A binder to this site on an HMA domain-containing protein from Bacillaceae had a largely polar problem to solve: a mostly helical surface where acidic side chains mingled with arginine, lysine and glutamine, leaving little hydrophobic area to grip. All structures and binding effects described here were computed, and none was tested experimentally.

Target: MNEITVSVAGMKGEDCIQRIESALLSLNGIERALADLKEETVTIVYDEEAVEVSAIMQTIEEAGYQPA

Starting antibody Fv: VH: EVQLVQSGAEVKKPGASVKVSCKASGYIFLYHIIHWVRQAPGQGLEWIGGIYILRGSTFYRRKFQGRVTMTADTSTSTVYMELSSLRSEDTAVYYCARDNPFSGYIDYWGQGTLVTVSS VL: DVQVTQSPSSLSASVGDRVTITCRSSESLEAFGGKNFLSWYLHKPGKAPQLLIYEASNRASGVPDRFSGSGSGTDFTLTISSLQPEDFATYYCQQYDDLPYTFGQGTKVEIK

This is the structural model for those sequences.
């Protein structure tokens, strides 16, 4: 298990928390996703053998947000 | 197969409360938002609010704030919407609906629950 | 709040007709990556609404090719290229970009 914290632009309101976390948690290999609207970050705990960081980043982009 | 099955029709008097249930199956209940949408006779669709199941966090349209409560029972995969201080204009078909977790659009709907408020 | 307004409110058409419905948003619905958070639904009396289009232009699974969505920012269009008997219904656009989420007032498509 690895943990990363990603800066995310485009978070407009509290529904962003649900949208980002729901999208990530539906991806195979994600154990935990915690969005923080105030810090504009998402902290992800994932199985590095099941999912690549590029898939995590793509999932955030597909939800409509810009990862840094 | 994703299914949302709602409780049956209700007849209420003004000032009462109604609690509509929505039982989900065929997907991972925790990872979704359940929305509630109503349609009054001769009117369009109106979004009421939603509940993010994993955090139990709710968000309501301002006109319903203070009258609506949404809750979830994860042991039965069931969401409840309670609307209090009913008025005749609350007569409507009430739908629960699930989001698509990757994009946030509503992809599946319950069959609807008619709530009639009459004196 | 973001308002979405449909045009027309109703129309009469024959089987085989091309039908165009517009939806205008009071604010841009465009997000990162050019994604537009607007969906289209079909609704018949006594049935639940049915998703047709998401992200302005993507057909939902099982939706026939005669349905297409286009537009970006504030102006969106649903097109039915050749109307079928089962397509007589009320159509709604919905924005899901900002809370509260809002629906258009609906467009009733009736048989001529």
């Amino acid at each position: 298990m690895n943990e990363i914290t990603v800066s995310v632009a485009g978070m407009k309101g509290e529904d962003c928390i649900q949208r980002i976390e729901s999208a990530l948690l539906s991806l195979n290999g994600i154990e935990r996703a915690l969005a923080d609207l105030k810090e504009e970050t998402v902290t992800i705990v994932y199985d590095e053998e099941a999912v690549e960081v590029s898939a995590i980043m793509q999932t955030i982009e597909e939800a409509g947000y810009q990862p840094a | 197969e994703v299914q949302l099955v709602q409780s049956g029709a209700e007849v209420k008097k003004p000032g009462a409360s109604v609690k509509v249930s929505c039982k989900a199956s065929g997907y991972i209940f925790l990872y979704h938002i359940i929305h509630w949408v109503r349609q009054a006779p001769g009117q369009g669709l109106e979004w009421i609010g939603g509940i993010y199941i994993l955090r139990g966090s709710t968000f309501y349209r301002r006109k319903f704030q203070g009258r609506v409560t949404m809750t979830a029972d994860t042991s039965t995969s069931t969401v409840y919407m309670e609307l209090s201080s009913l008025r005749s204009e609350d007569t409507a078909v009430y739908y629960c609906a699930r989001d698509n977790p990757f994009s946030g659009y509503i992809d599946y709907w319950g069959q609807g629950t008619l709530v009639t408020v009459s004196s | 709040d973001v308002q979405v307004t449909q045009s027309p409110s109703s129309l009469s058409a024959s089987v085989g007709d091309r039908v165009t419905i517009t939806c205008r948003s009071s604010e841009s619905l465009e997000a990162f990556g050019g994604k537009n958070f607007l969906s289209w639904y079909l609704h018949k009396p006594g049935k639940a609404p049915q998703l047709l289009i998401y992200e302005a232009s993507n057909r939902a699974s099982g939706v026939p090719d005669r349905f297409s969505g286009s537009g970006s920012g504030t102006d969106f269009t649903l097109t039915i290229s050749s109307l079928q008997p089962e397509d007589f219904a009320t159509y709604y656009c919905q924005q899901y970009d900002d809370l509260p989420y809002t629906f258009g007032q609906g467009t009733k498509v009736e048989i001529k």

Numbering is sequential along each chain. Antibody residues are marked VH or VL; unmarked ones belong to the target. Initially, VH lay mainly along Ile17 to Ser26, while VL met Lys12, Asp15, Arg19 and the stretch from Glu61 to Gln66. Each mutant was built on the current lead, beginning with this Fv.

## Mutant 1

The call for VL Glu30Asp + VL Phe32Thr was that predicted binding went down. VL Glu30 had no steady contact, but VL Phe32 had rested against Glu61, Tyr65 and Gln66, its backbone hydrogen-bonded to that of Gly64. The mutant could not be placed reliably, so losing the ring was only a plausible cause.

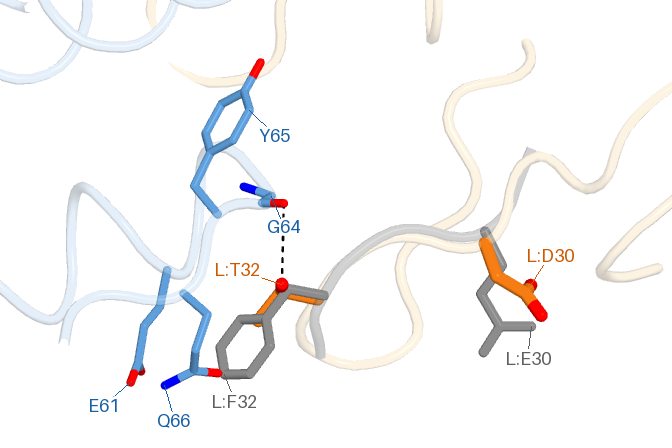
VL Phe32Thr + VL Glu30Asp with Glu61, Gly64, Tyr65 and Gln66, showing old side chains in gray, new ones in orange and target residues in blue. These views use one predicted model apiece and draw its polar contacts as dashes; the text counts only contacts that most of the models share.

## Mutant 2

Per the model, binding after VH Arg55Phe + VL Lys35Tyr moved far downward. VH Arg55 had touched Ile17, formed a salt bridge with Glu21 and hydrogen-bonded to the Ala35 backbone; VL Lys35 had lain against Glu62. No dependable pose emerged, but removing two positive charges beside acidic residues probably hurt.

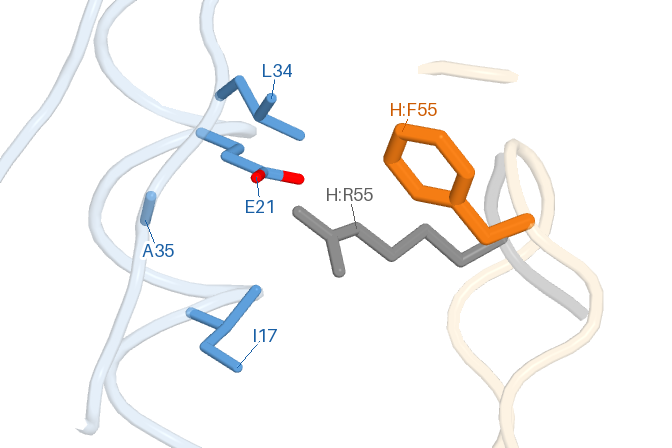
VH Arg55Phe, laid onto the earlier pose, with Ile17, Glu21, Leu34 and Ala35.

## Mutant 3

For VH Tyr52Leu + VH Pro101Lys, predicted affinity was flagged as sharply down. VH Tyr52 had contacted Gln18 and hydrogen-bonded to Glu21, a bond leucine's side chain cannot make. VH Pro101 had sat against Ser22 and Ser26, with a backbone bond to Ala23. The new pose was uncertain, and neither mutation could be blamed alone.

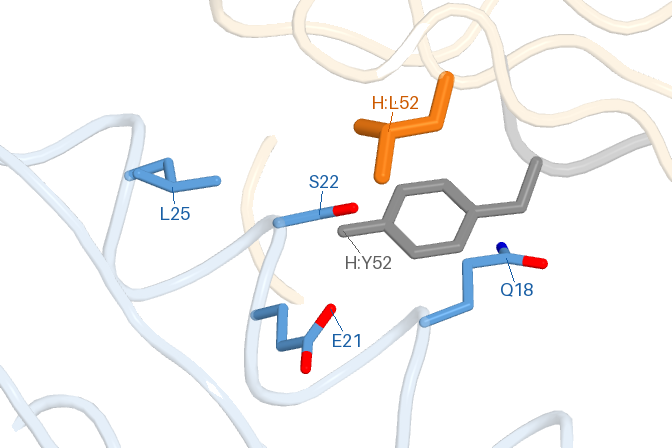
VH Tyr52Leu with Gln18, Glu21, Ser22 and Leu25.

## Mutant 4

For VH Ser57Asp + VL Glu55Arg, the call was weaker predicted binding. Neither original residue had touched the target consistently, and the mutant's placement was unreliable, so the contacts offered no explanation.

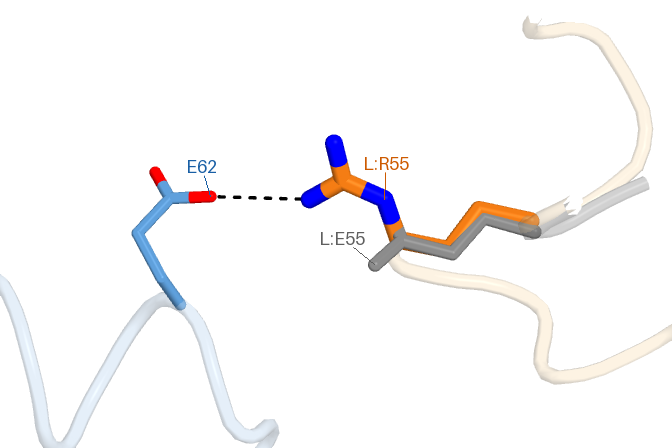
VL Glu55Arg with Glu62.

## Mutant 5

Modelled binding after VH Pro101Ala + VH Phe102Val moved upward, making this the current lead. Both CDR-H3 positions gave up contact with Ser26. VH Val102 stayed against Ala23, while the backbone of VH Ala101 bonded to Gln18 instead of Ala23. VL Lys35 also gained a hydrogen bond to the Glu62 backbone. The smaller pair may have let the loop settle more comfortably.

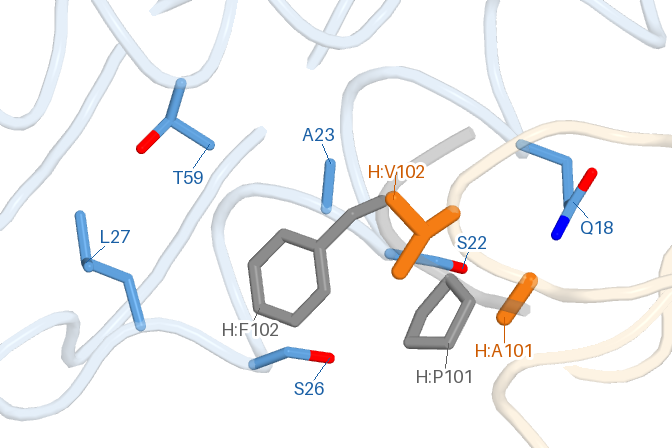
VH Pro101Ala + VH Phe102Val with Gln18, Ser22, Ala23 and Ser26.

## Mutant 6

VH Ala101Ser + VL Phe32Gly drew a flag for lower predicted affinity. VH Ser101 lost the bond to Gln18 and merely brushed the helix. VL Gly32 kept the backbone bond to Gly64 but lost the ring's contacts with Glu61, Tyr65 and Gln66. Firmer contact between VL Phe37 and Arg19 apparently did not compensate.

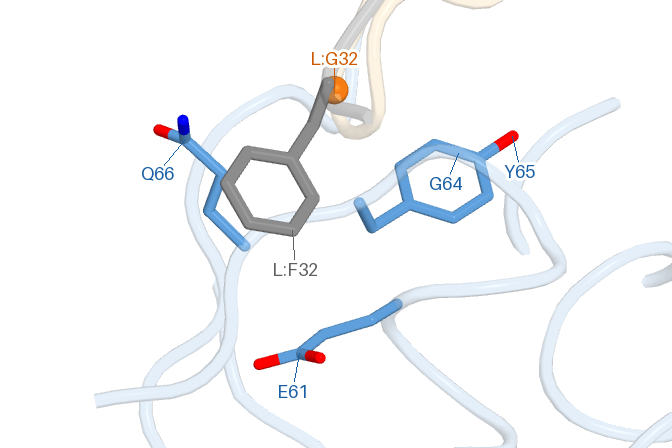
VL Phe32Gly with Glu61, Gly64, Tyr65 and Gln66.

## Mutant 7

The call on VL Phe37Leu + VL Leu99Met was that computed binding fell. VL Phe37 had grazed Arg19, Ala63 and Gly64; its replacement grazed only Arg19. VL Met99 preserved contact with Asp15, but VL Lys35 lost its packing against Glu62, suggesting a loosened CDR-L1.

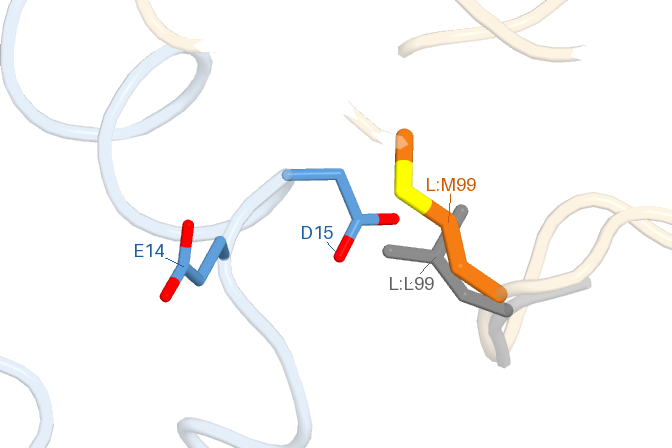
VL Leu99Met with Glu14 and Asp15.

## Mutant 8

Per the model, VH Asp99Asn + VL Asp98Arg moved binding upward, and both were carried forward. VH Asn99 retained the hydrogen bond to Gln18. VL Arg98 pressed against Lys12, which the aspartate had only skimmed, although this brought like charges together. The added contact, or a less negative antibody facing an acidic target, may have outweighed that repulsion.

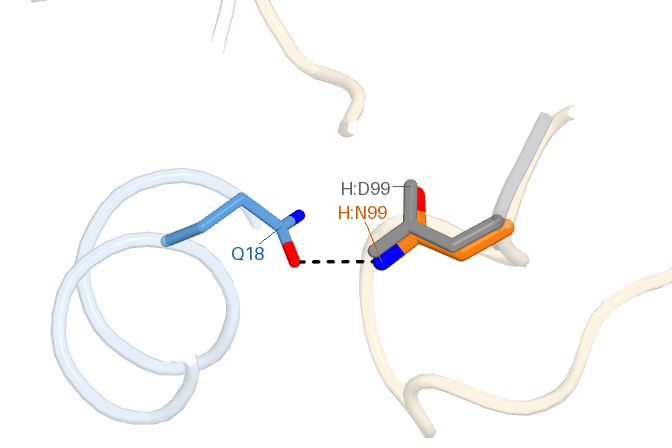
VH Asp99Asn with Gln18.

## Mutant 9

For VH Ile33Leu + VL Phe32Tyr, predicted affinity registered as flat, so the current lead stayed. VH Leu33 kept contact with Gln18 but not Asp15, and VL Tyr32 preserved most of the ring's contacts. VH Tyr31 and VH Ala101 lost backbone bonds to Gln18, while the latter gained one to Ala23 and contact with Ser22. Gains and losses seemed to balance.

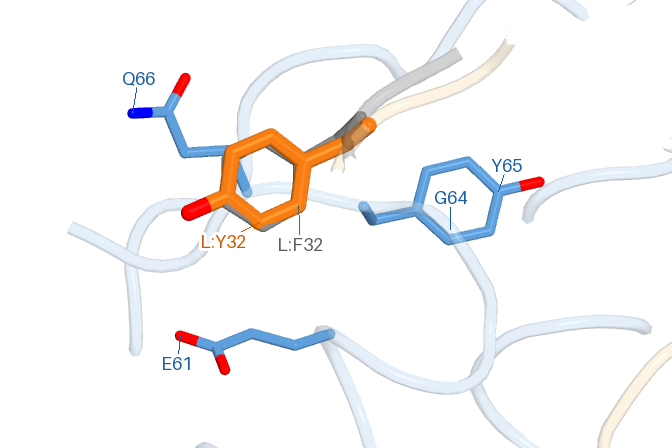
VL Phe32Tyr with Glu61, Gly64, Tyr65 and Gln66.

## Mutant 10

The call for VH Ala101Asp + VL Glu30Trp was essentially unchanged predicted binding, and neither was kept. The backbone bond at VH position 101 switched from Gln18 to Ser22, perhaps an even trade. VL Trp30, like the glutamate before it, scarcely reached Lys12.

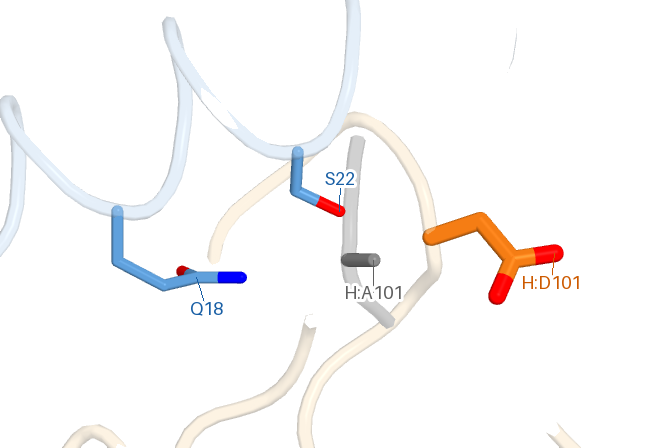
VH Ala101Asp with Gln18 and Ser22.

## Mutant 11

After VH Leu54Asn + VH Gly104Asp, modelled binding moved steeply downward. Both positions remained marginal contacts, the first near Leu25 and now Glu21, the second near Arg19. Elsewhere, VH lost contacts with Asp15, Ile17 and Gln18 but gained others. This reshuffling did not explain so large a drop; replacing a flexible glycine may have strained CDR-H3.

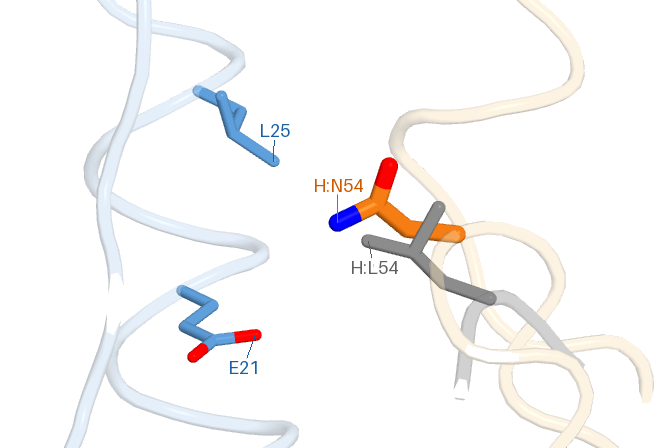
VH Leu54Asn with Glu21 and Leu25.

## Mutant 12

VH Phe59Tyr + VH Ala101Gln was flagged for higher predicted affinity and became the current lead. Either ring at VH position 59 lay against Glu14. VH Gln101 traded the backbone bond to Gln18 for packing and hydrogen bonds with Ser22, using both backbone and side chain. That grip plausibly helped, even as VH Ile33 lost contact with Asp15, but neither mutation was tried alone.

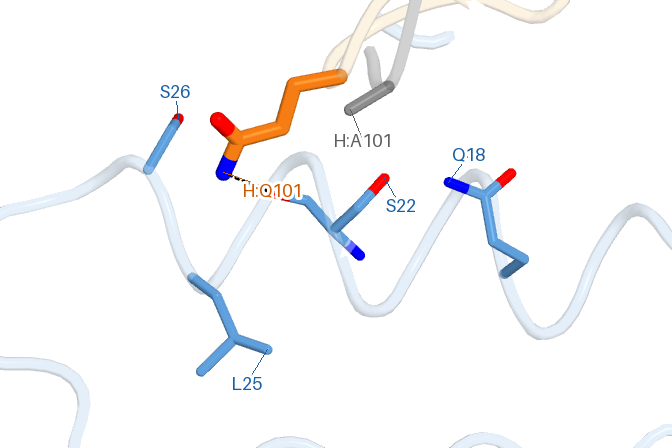
VH Ala101Gln with Gln18, Ser22, Leu25 and Ser26.

## Mutant 13

For VL Glu30Trp + VL Tyr101Glu, the call was lower expected binding. VL Tyr101 had touched and hydrogen-bonded to Asp15; glutamate instead put a negative charge beside that acid. This was the likelier cause, since VL Trp30 again only brushed Lys12 and had appeared in a neutral pair earlier.

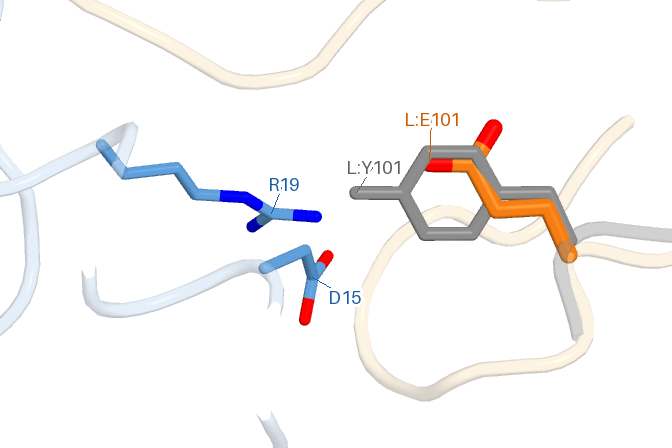
VL Tyr101Glu with Asp15 and Arg19.

## Mutant 14

Per the model, binding after VH Leu54His + VL Phe37Tyr fell far below that of the current lead. VH His54 lost leucine's faint contact with Leu25. VL Tyr37 exchanged packing against Arg19 for a hydrogen bond to the Ala63 backbone, while VL Phe32 lost its bond to Gly64. Accommodating the hydroxyl may have displaced CDR-L1.

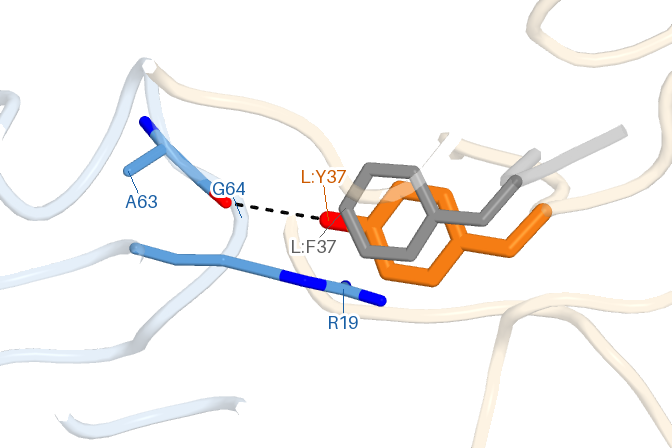
VL Phe37Tyr with Arg19, Ala63 and Gly64.

## Mutant 15

For VL Lys35Arg + VL Phe37Glu, predicted affinity was flagged as down. VL Glu37 replaced ring packing with a salt bridge to Arg19, but VL Arg35 lost lysine's hold on Glu62. VL Phe32 also lost its Glu61 contact and Gly64 bond. The new ion pair and several added VH contacts apparently could not repay those losses.

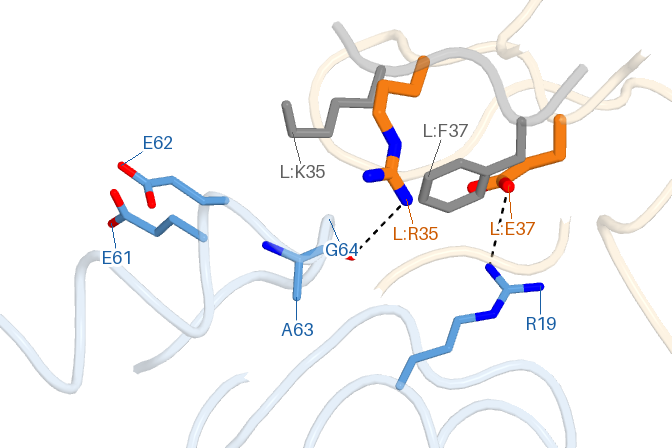
VL Lys35Arg + VL Phe37Glu with Arg19, Glu61, Glu62, Ala63 and Gly64.

## The resulting design

Mutant 12 was the overall best, with predicted binding far better than the start and a confidently modelled interface. It carried VH Phe59Tyr + VH Asp99Asn + VH Pro101Gln + VH Phe102Val + VL Asp98Arg.

Final Fv: VH: EVQLVQSGAEVKKPGASVKVSCKASGYIFLYHIIHWVRQAPGQGLEWIGGIYILRGSTYYRRKFQGRVTMTADTSTSTVYMELSSLRSEDTAVYYCARNNQVSGYIDYWGQGTLVTVSS VL: DVQVTQSPSSLSASVGDRVTITCRSSESLEAFGGKNFLSWYLHKPGKAPQLLIYEASNRASGVPDRFSGSGSGTDFTLTISSLQPEDFATYYCQQYDRLPYTFGQGTKVEIK

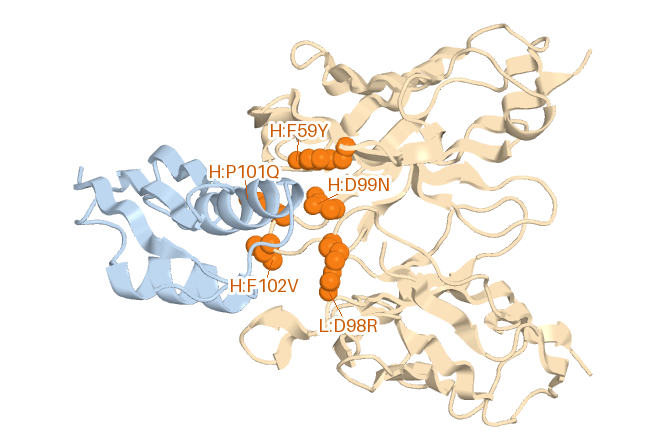
The final complex, with the target pale blue, the antibody pale orange and side chains differing from the start as orange spheres.

On VH, the predictions favored polar partners along the target helix: VH Tyr52 and VH Arg55 for Glu21, and neutral amides at VH positions 99 and 101 for Gln18 and Ser22, beside a compact VH Val102 on Ala23. On VL, they favored an aromatic ring at position 32 against Glu61, Tyr65 and Gln66, with VL Lys35 on Glu62, VL Phe37 on Arg19 and VL Tyr101 on Asp15. VL Asp97, never varied, paired with Lys12 alongside VL Arg98.

Because mutations came in pairs, these preferences remained inferences. The predictions argued against stripping the rings from VH Tyr52 or VL Phe32, removing positive charges beside target acids, or placing an acid next to Asp15. They also disfavored mutants that replaced the lightly touching VH Leu54 or VH Gly104, and those that gained a polar bond while losing the backbone link between CDR-L1 and Gly64.